Interviewer: How does a small protein cover a patch of leucines and phenylalanines while accommodating the aspartates among them? That is the problem at this site on RhlE, an ATP-dependent RNA helicase from Pseudomonadota.

The target sequence is: MNFAKLGLIEPLLRTLQQLDYTTPTPVQAKAIPAVLAGRDLMAAAQTGTGKTAGFALPVLQRLALEGEKVASNSIRALVLVPTRELAEQVHNNVREYAEHLPLSTYAVYGGVSINPQMMRLRRGVDLLVATPGRLLDLFRQNAVKFNQVQTLVLDEADRMLDLGFAEEPAIGVRRAAPQAPDAVVFCHVL

The starting minibinder, of 63 residues, is: LILLYLLVQVFKLSPPENPFSKASLEYIEELKDYASKKASEEQKKELERYFNEIKEIYEEKHR

Predicted structure:
């Protein structure tokens, strides 16, 4: 089994070769065809199983092939994540995967100034990675619109619900526990 | 609470061409139930309201 047989286009396959990705993980082999076909996906996957590539690769492909021009303050795909750290990690991976695609990507999260984020959104973003609190602030200020959203991803949604009951730690020096529970990825393709 | 509110806005405001599945609705209900375990009585009422809005959108898109 290789990535080409899962239906990925050449610009993505070129990036995967450059990143030394040769064999899809079981999660990737299941998720990529499902999302490319426009089906909803609900998958439980642990960290280190390639879950980000499993949703990001097919989502990026659909964005590239559909050719819709993103409008001011609009987004075409939304990836919701629970923390700033995961937002940065996911966006870094997405940016790498999109190197050879004509798509814009961006990440928004709390703990930093909102003004640069509002300014960037004025040009539109094809794929936005966001934490819920900052996204809500941007939405209420009309800095982001959902009228062009064709894909919604919830990464680790249960953790996003937990954040509503605990104060966010200060600049984190905490080490995560070595064993993480399965993370659920929900992907809805419009 | 914030997550479900955002889901209402995304599903309400996004294009209607590809309705989300019943399995997706069931997953969202599980999220609502999970959040309710730690919620105050007022928060539970808001979570239930948001879920009912999502369910109504689902039913409209599947008529």
């Amino acid at each position: 089994m290789n990535f080409a047989k899962l239906g990925l286009i050449e610009p993505l396959l070129r990036t995967l070769q450059q990143l030394d990705y040769t064999t899809p993980t079981p999660v990737q082999a299941k998720a990529i065809p499902a999302v490319l076909a426009g089906r909803d996906l609900m998958a439980a996957a642990q960290t280190g199983t390639g879950k980000t590539a499993g949703f990001a690769l097919p989502v990026l492909q659909r964005l590239a092939l559909e050719g819709e021009k993103v409008a001011s303050n609009s987004i075409r795909a939304l990836v919701l994540v629970p923390t700033r750290e995961l937002a940065e990690q996911v966006h870094n991976n997405v940016r790498e995967y999109a190197e050879h695609l004509p798509l814009s990507t961006y990440a928004v999260y709390g703990g930093v100034s909102i003004n640069p984020q509002m300014m960037r959104l004025r040009r539109g973003v094809d794929l936005l990675v966001a934490t819920p609190g900052r996204l809500l602030d941007l939405f209420r200020q009309n800095a982001v619109k959902f009228n062009q959203v064709q894909t919604l991803v919830l990464d680790e949604a249960d953790r996003m619900l937990d954040l509503g009951f605990a104060e966010e730690p200060a600049i984190g020096v905490r080490r995560a526990a070595p064993q993480a529970p399965d993370a659920v990825v929900f992907c809805h393709v419009l | 609470l914030i997550l479900l509110y955002l889901l209402v806005q995304v599903f309400k405001l996004s294009p209607p061409e590809n309705p989300f599945s019943k399995a997706s609705l069931e997953y969202i209900e599980e999220l609502k139930d999970y959040a309710s375990k730690k919620a105050s009585e007022e928060q539970k009422k808001e979570l239930e309201r948001y879920f009912n809005e999502i369910k109504e959108i689902y039913e409209e898109k599947h008529r």

Designer: The complexes are computer models, and every binding outcome is predicted from them rather than measured. Each trial alters the template, meaning the best design so far.

Interviewer: Does L6F+L7V+A39P improve the binder's affinity?

Designer: No, predicted affinity drops sharply. In the template, L6 on helix 1 lies against target P132, L135 and L136, L7 meets target L154, and loop residue A39 touches target F165. The variant has no reliable placement. Reshaped side chains or a rigid proline could be responsible.

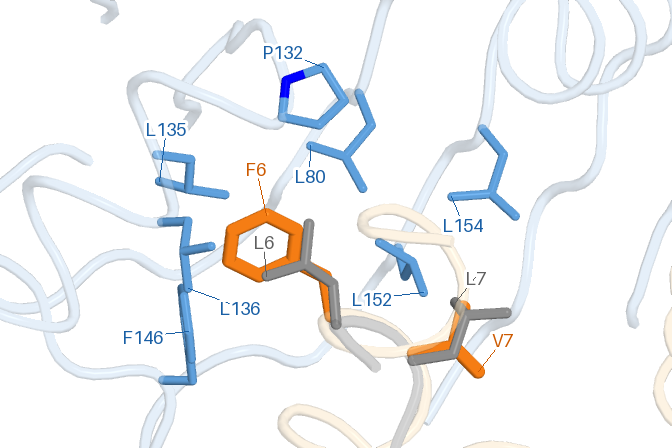
L6F+L7V near target P132, L135, L136 and L154, with old side chains gray, new ones orange and target residues blue. Only one of the repeated predictions is pictured each time, with dashes for its possible hydrogen bonds; the description keeps to bonds found in a majority of the models.

Interviewer: Would L6K+A23K strengthen the grip?

Designer: No, it greatly weakens the predicted grip, leaving no convincing bound arrangement. Binder A23, on helix 2, only grazes target M42, so I suspect the charge replacing L6 in its hydrophobic patch, though the changes aren't separated.

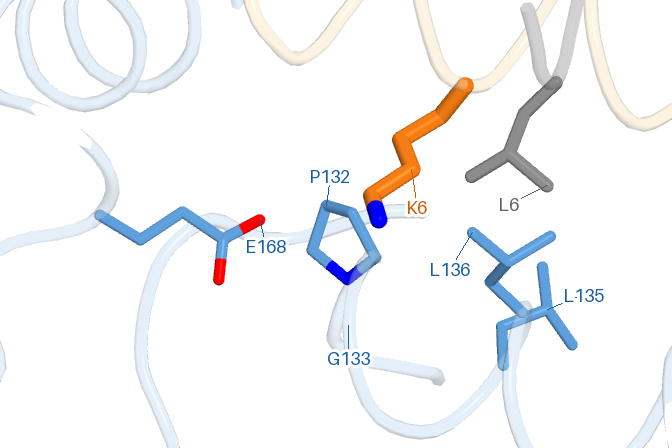
L6K beside target P132, L135 and L136.

Interviewer: Imagine the template with only Y34F. How does affinity compare?

Designer: Predicted affinity is comparable, and the template stays. Y34 on helix 2 touches target L161 and hydrogen-bonds to target D162. Phenylalanine loses that bond but rests against target D158, L161 and F165, which may compensate.

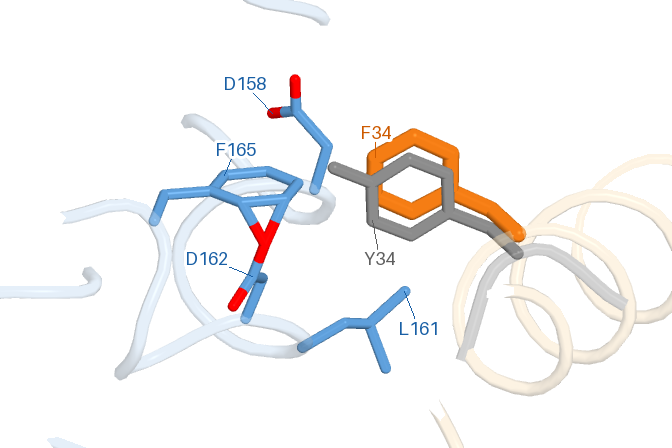
Y34F among target D158, L161, D162 and F165.

Interviewer: Can you tell me whether Y5V improves affinity?

Designer: Computed affinity falls steeply. Y5 on helix 1 leans on target L136, and with valine the binder's position becomes uncertain. Valine's shorter reach and poorer fit to a helix are both plausible causes.

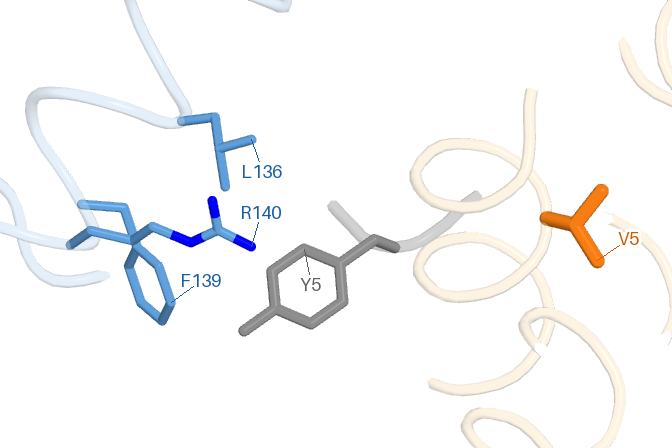
Y5V, overlaid on the template's pose, near target L136, F139 and R140.

Interviewer: Would I2K+L31I tighten binding?

Designer: No, modelled binding is much weaker. On helix 1, K2 keeps isoleucine's contact with target L136 but loses P132. On helix 2, I31 keeps target L161 but loses A157. Binder Y34 also leaves target L161, so thinner packing on both helices may explain it.

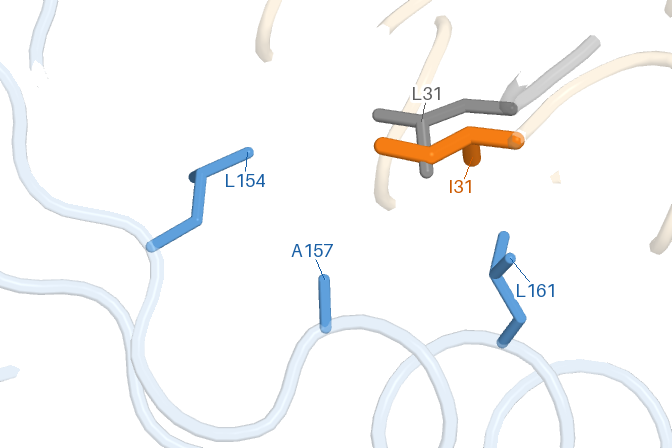
L31I near target L154, A157 and L161.

Interviewer: How would a version with N18D+S24V compare?

Designer: Its expected affinity is far lower. Binder N18, in a loop, hydrogen-bonds to the backbone of target V189, while S24 on helix 2 bonds to target D40. Neither replacement side chain can donate a hydrogen bond, but without a trustworthy model of the variant complex, I can't say whether that is the cause.

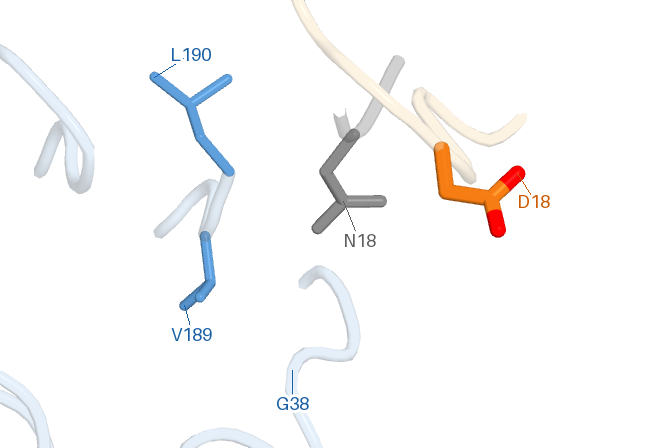
N18D, overlaid on the template's pose, near target G38, V189 and L190.

Interviewer: Does L7F+P15H raise affinity?

Designer: No, predicted affinity drops. F7 reaches target L152 as well as L154, but H15 in the loop hardly meets target N147, where proline rested. Binder N18 also loses its bond to target V189. Extra bulk in one place may disturb the fit elsewhere.

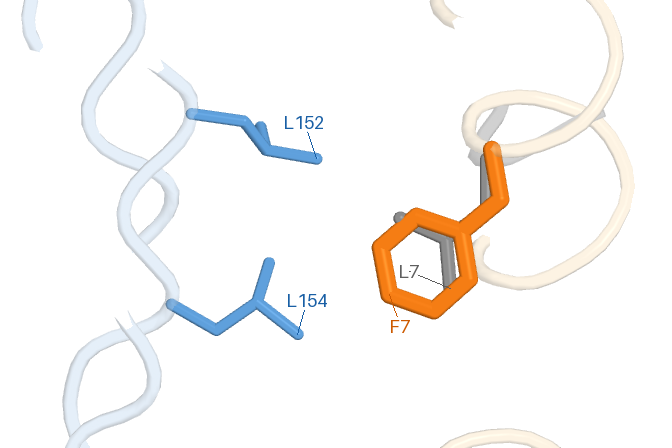
L7F beside target L152 and L154.

Interviewer: Would S24A strengthen the hold on the target?

Designer: Yes, it strengthens predicted binding, and A24 enters the template. Alanine gives up serine's hydrogen bond to target D40 while sitting against D40 and F186. Alanine favors helices and is easier to bury than a hydroxyl, which may outweigh the lost bond.

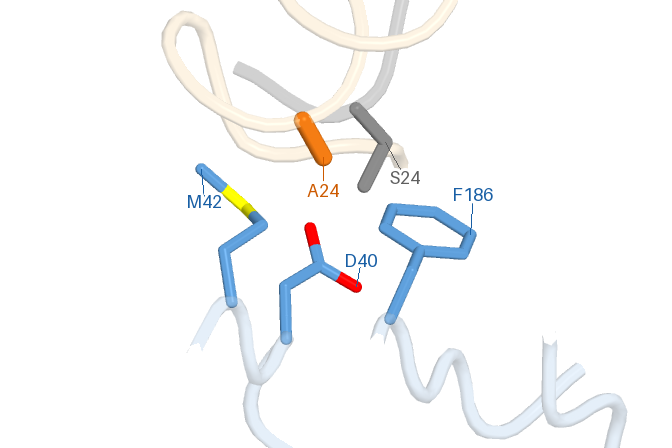
S24A near target D40, M42 and F186.

Interviewer: Suppose this template differs only by L7Q. What happens to affinity?

Designer: It is predicted to be far lower. Binder L7 nestles against target L152 and L154, whereas the glutamine variant finds no dependable position. Those leucines offer an amide no side-chain partner, so burying it is probably costly.

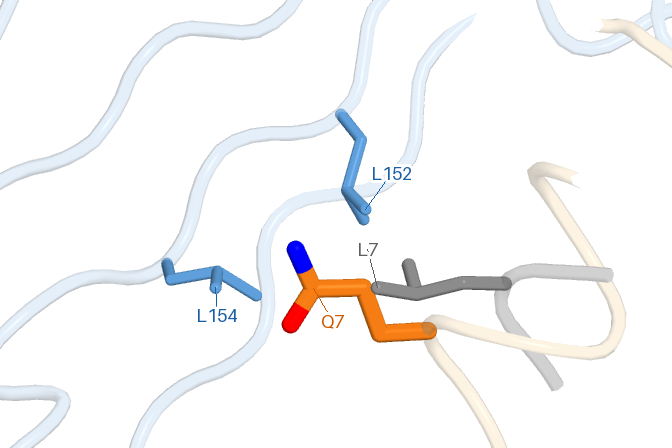
L7Q beside target L152 and L154.

Interviewer: Does affinity improve with V10F+E17V?

Designer: No, computed affinity falls. V10 on helix 1 touches target F146 and V149. F10 trades F146 for target L152, which binder F11 then loses, suggesting crowding. In the loop, E17 only brushes target L190, and V17 has no lasting contact.

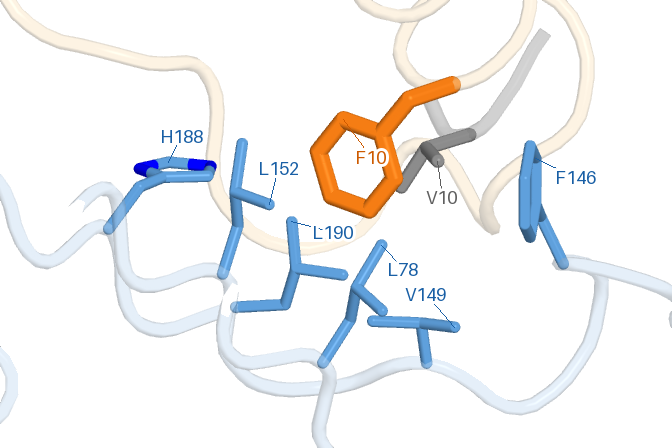
V10F among target F146, V149 and L152.

Interviewer: Would L4M give a firmer grip?

Designer: No, the modelled grip weakens. L4 on helix 1 skims target L161, and methionine makes no consistent contact. Binder S14 loses target V149, yet binder A35, A39 and Q43 gain target F165, so the contacts don't clearly explain the decline.

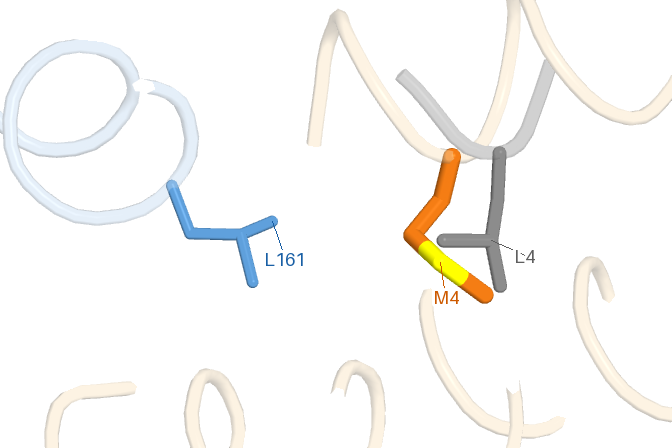
L4M near target L161.

Interviewer: Picture the template with L3A+Y34E+K38A. How does it compare?

Designer: Predicted affinity is lower. Shortening L3 on helix 1 keeps target M160 but gives up L161. On helix 2, Y34's hydrogen bond and K38's salt bridge to target D162 both vanish, and E34 brings negative charge near that aspartate. Any of these could contribute.

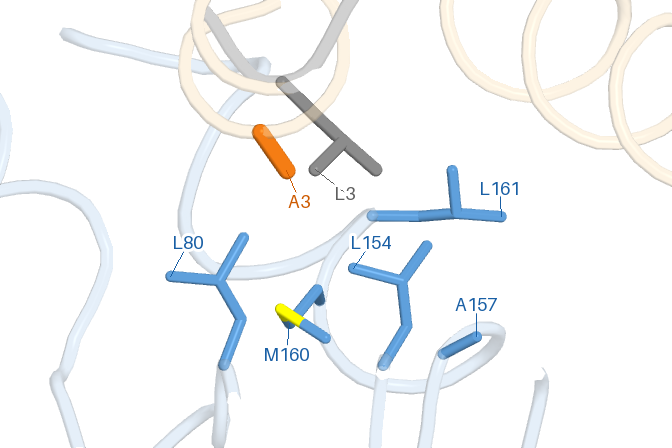
L3A near target A157, M160 and L161.

Interviewer: Does L7D improve affinity?

Designer: No, expected affinity plunges, and no credible complex emerges. The likely problem is a charge where leucine met target L152 and L154, echoing the glutamine result.

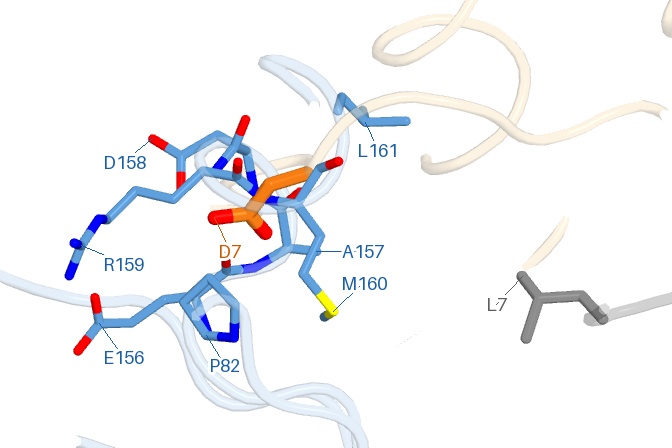
L7D, overlaid on the template's pose, with target A157, D158, M160 and L161.

Interviewer: Would I2T+A23E strengthen binding?

Designer: Yes, predicted binding strengthens, and both changes are carried forward. T2 touches target P132 and L136 as isoleucine did, and E23, like alanine, scarcely reaches target M42. Elsewhere, binder N18 gains a backbone hydrogen bond with target L190, and binder A35 meets target F165. The benefit may be indirect, and neither change can claim it alone.

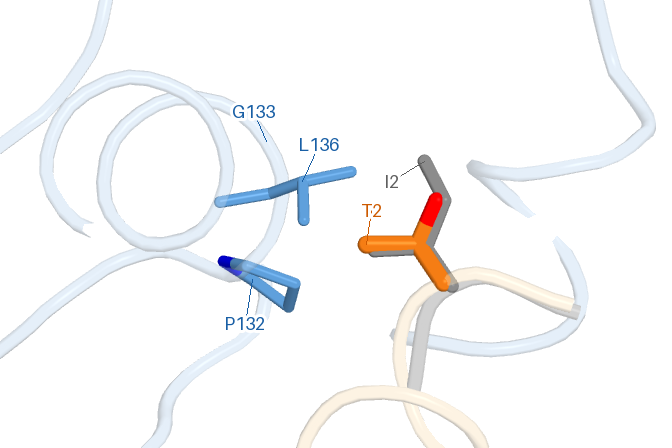
I2T beside target P132, G133 and L136.

Interviewer: Imagine adding A24M+Y27L. Where does affinity stand?

Designer: Far below the template's, by prediction. A24 touches target D40, M42 and F186, but methionine keeps only F186. Y27, also on helix 2, spans target M42, V184 and F186, but leucine keeps only M42. The binder's loop also loses hydrogen bonds to target V189 and L190. This surface seems to suit a small residue beside a broad ring.

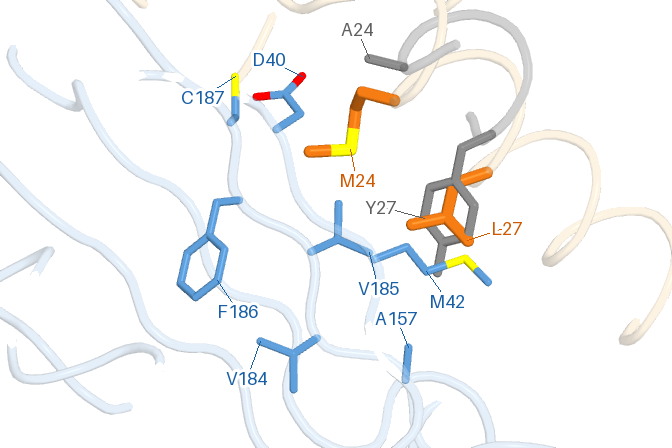
A24M+Y27L near target D40, M42, V184 and F186.

Interviewer: Is affinity improved by L1N+L4F+E17N?

Designer: Yes, computed affinity improves, and this becomes the template. F4 settles against target L161, where L4 had no persistent contact. N1 stays marginal, near target L161 and F165, and N17 loses E17's backbone bond with target L190. The ring's new packing is a plausible cause, but it isn't tested alone, and binder L6, L7 and V10 lose some contact.

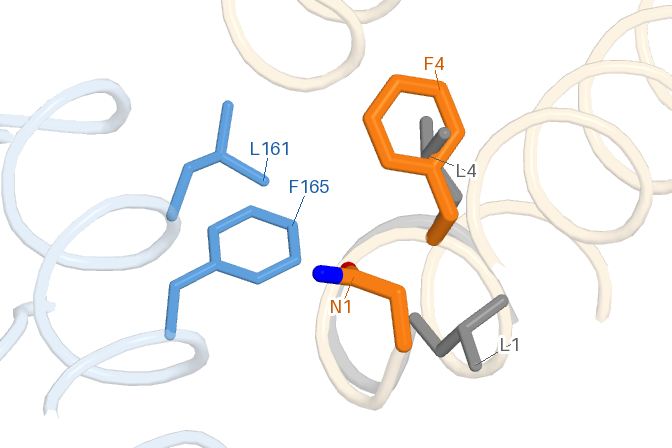
L1N+L4F near target L161 and F165.

Interviewer: Which design comes out best overall?

Designer: The one carrying L1N+I2T+L4F+E17N+A23E+S24A. Its predicted binding is far better than the starting design's, and its interface is modelled with confidence.

Its sequence is: NTLFYLLVQVFKLSPPNNPFSKEALEYIEELKDYASKKASEEQKKELERYFNEIKEIYEEKHR

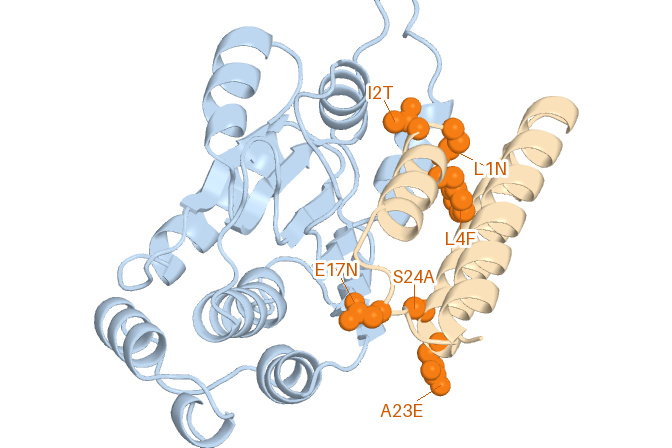
The final complex, with the target pale blue, the binder pale orange and side chains that differ from the start as orange spheres.

Interviewer: What does this target want from a binder?

Designer: The predictions favor a hydrophobic face on helix 1: L3 and F4 against target L161, Y5 and L6 around target L136, L7 on target L154, and a compact V10 at target F146. Single changes support Y5 and L7 most directly. On helix 2, they favor a small A24 and probably an aromatic Y27 over target F186, with L31 against target A157 and L161. Either tyrosine or phenylalanine serves at binder position 34. The best design also keeps N18 by target L190, S21 bonded to target D40, and K38 paired with target D162, though none is tested alone.

They disfavor polar or charged side chains at binder position 7 and probably 6, valine at 5 and methionine at 4. Combined changes also caution against extra bulk at 7, 10 and 24. Overall, they appear to value well-fitted nonpolar packing above the hydrogen bonds available to binder positions 24 and 34.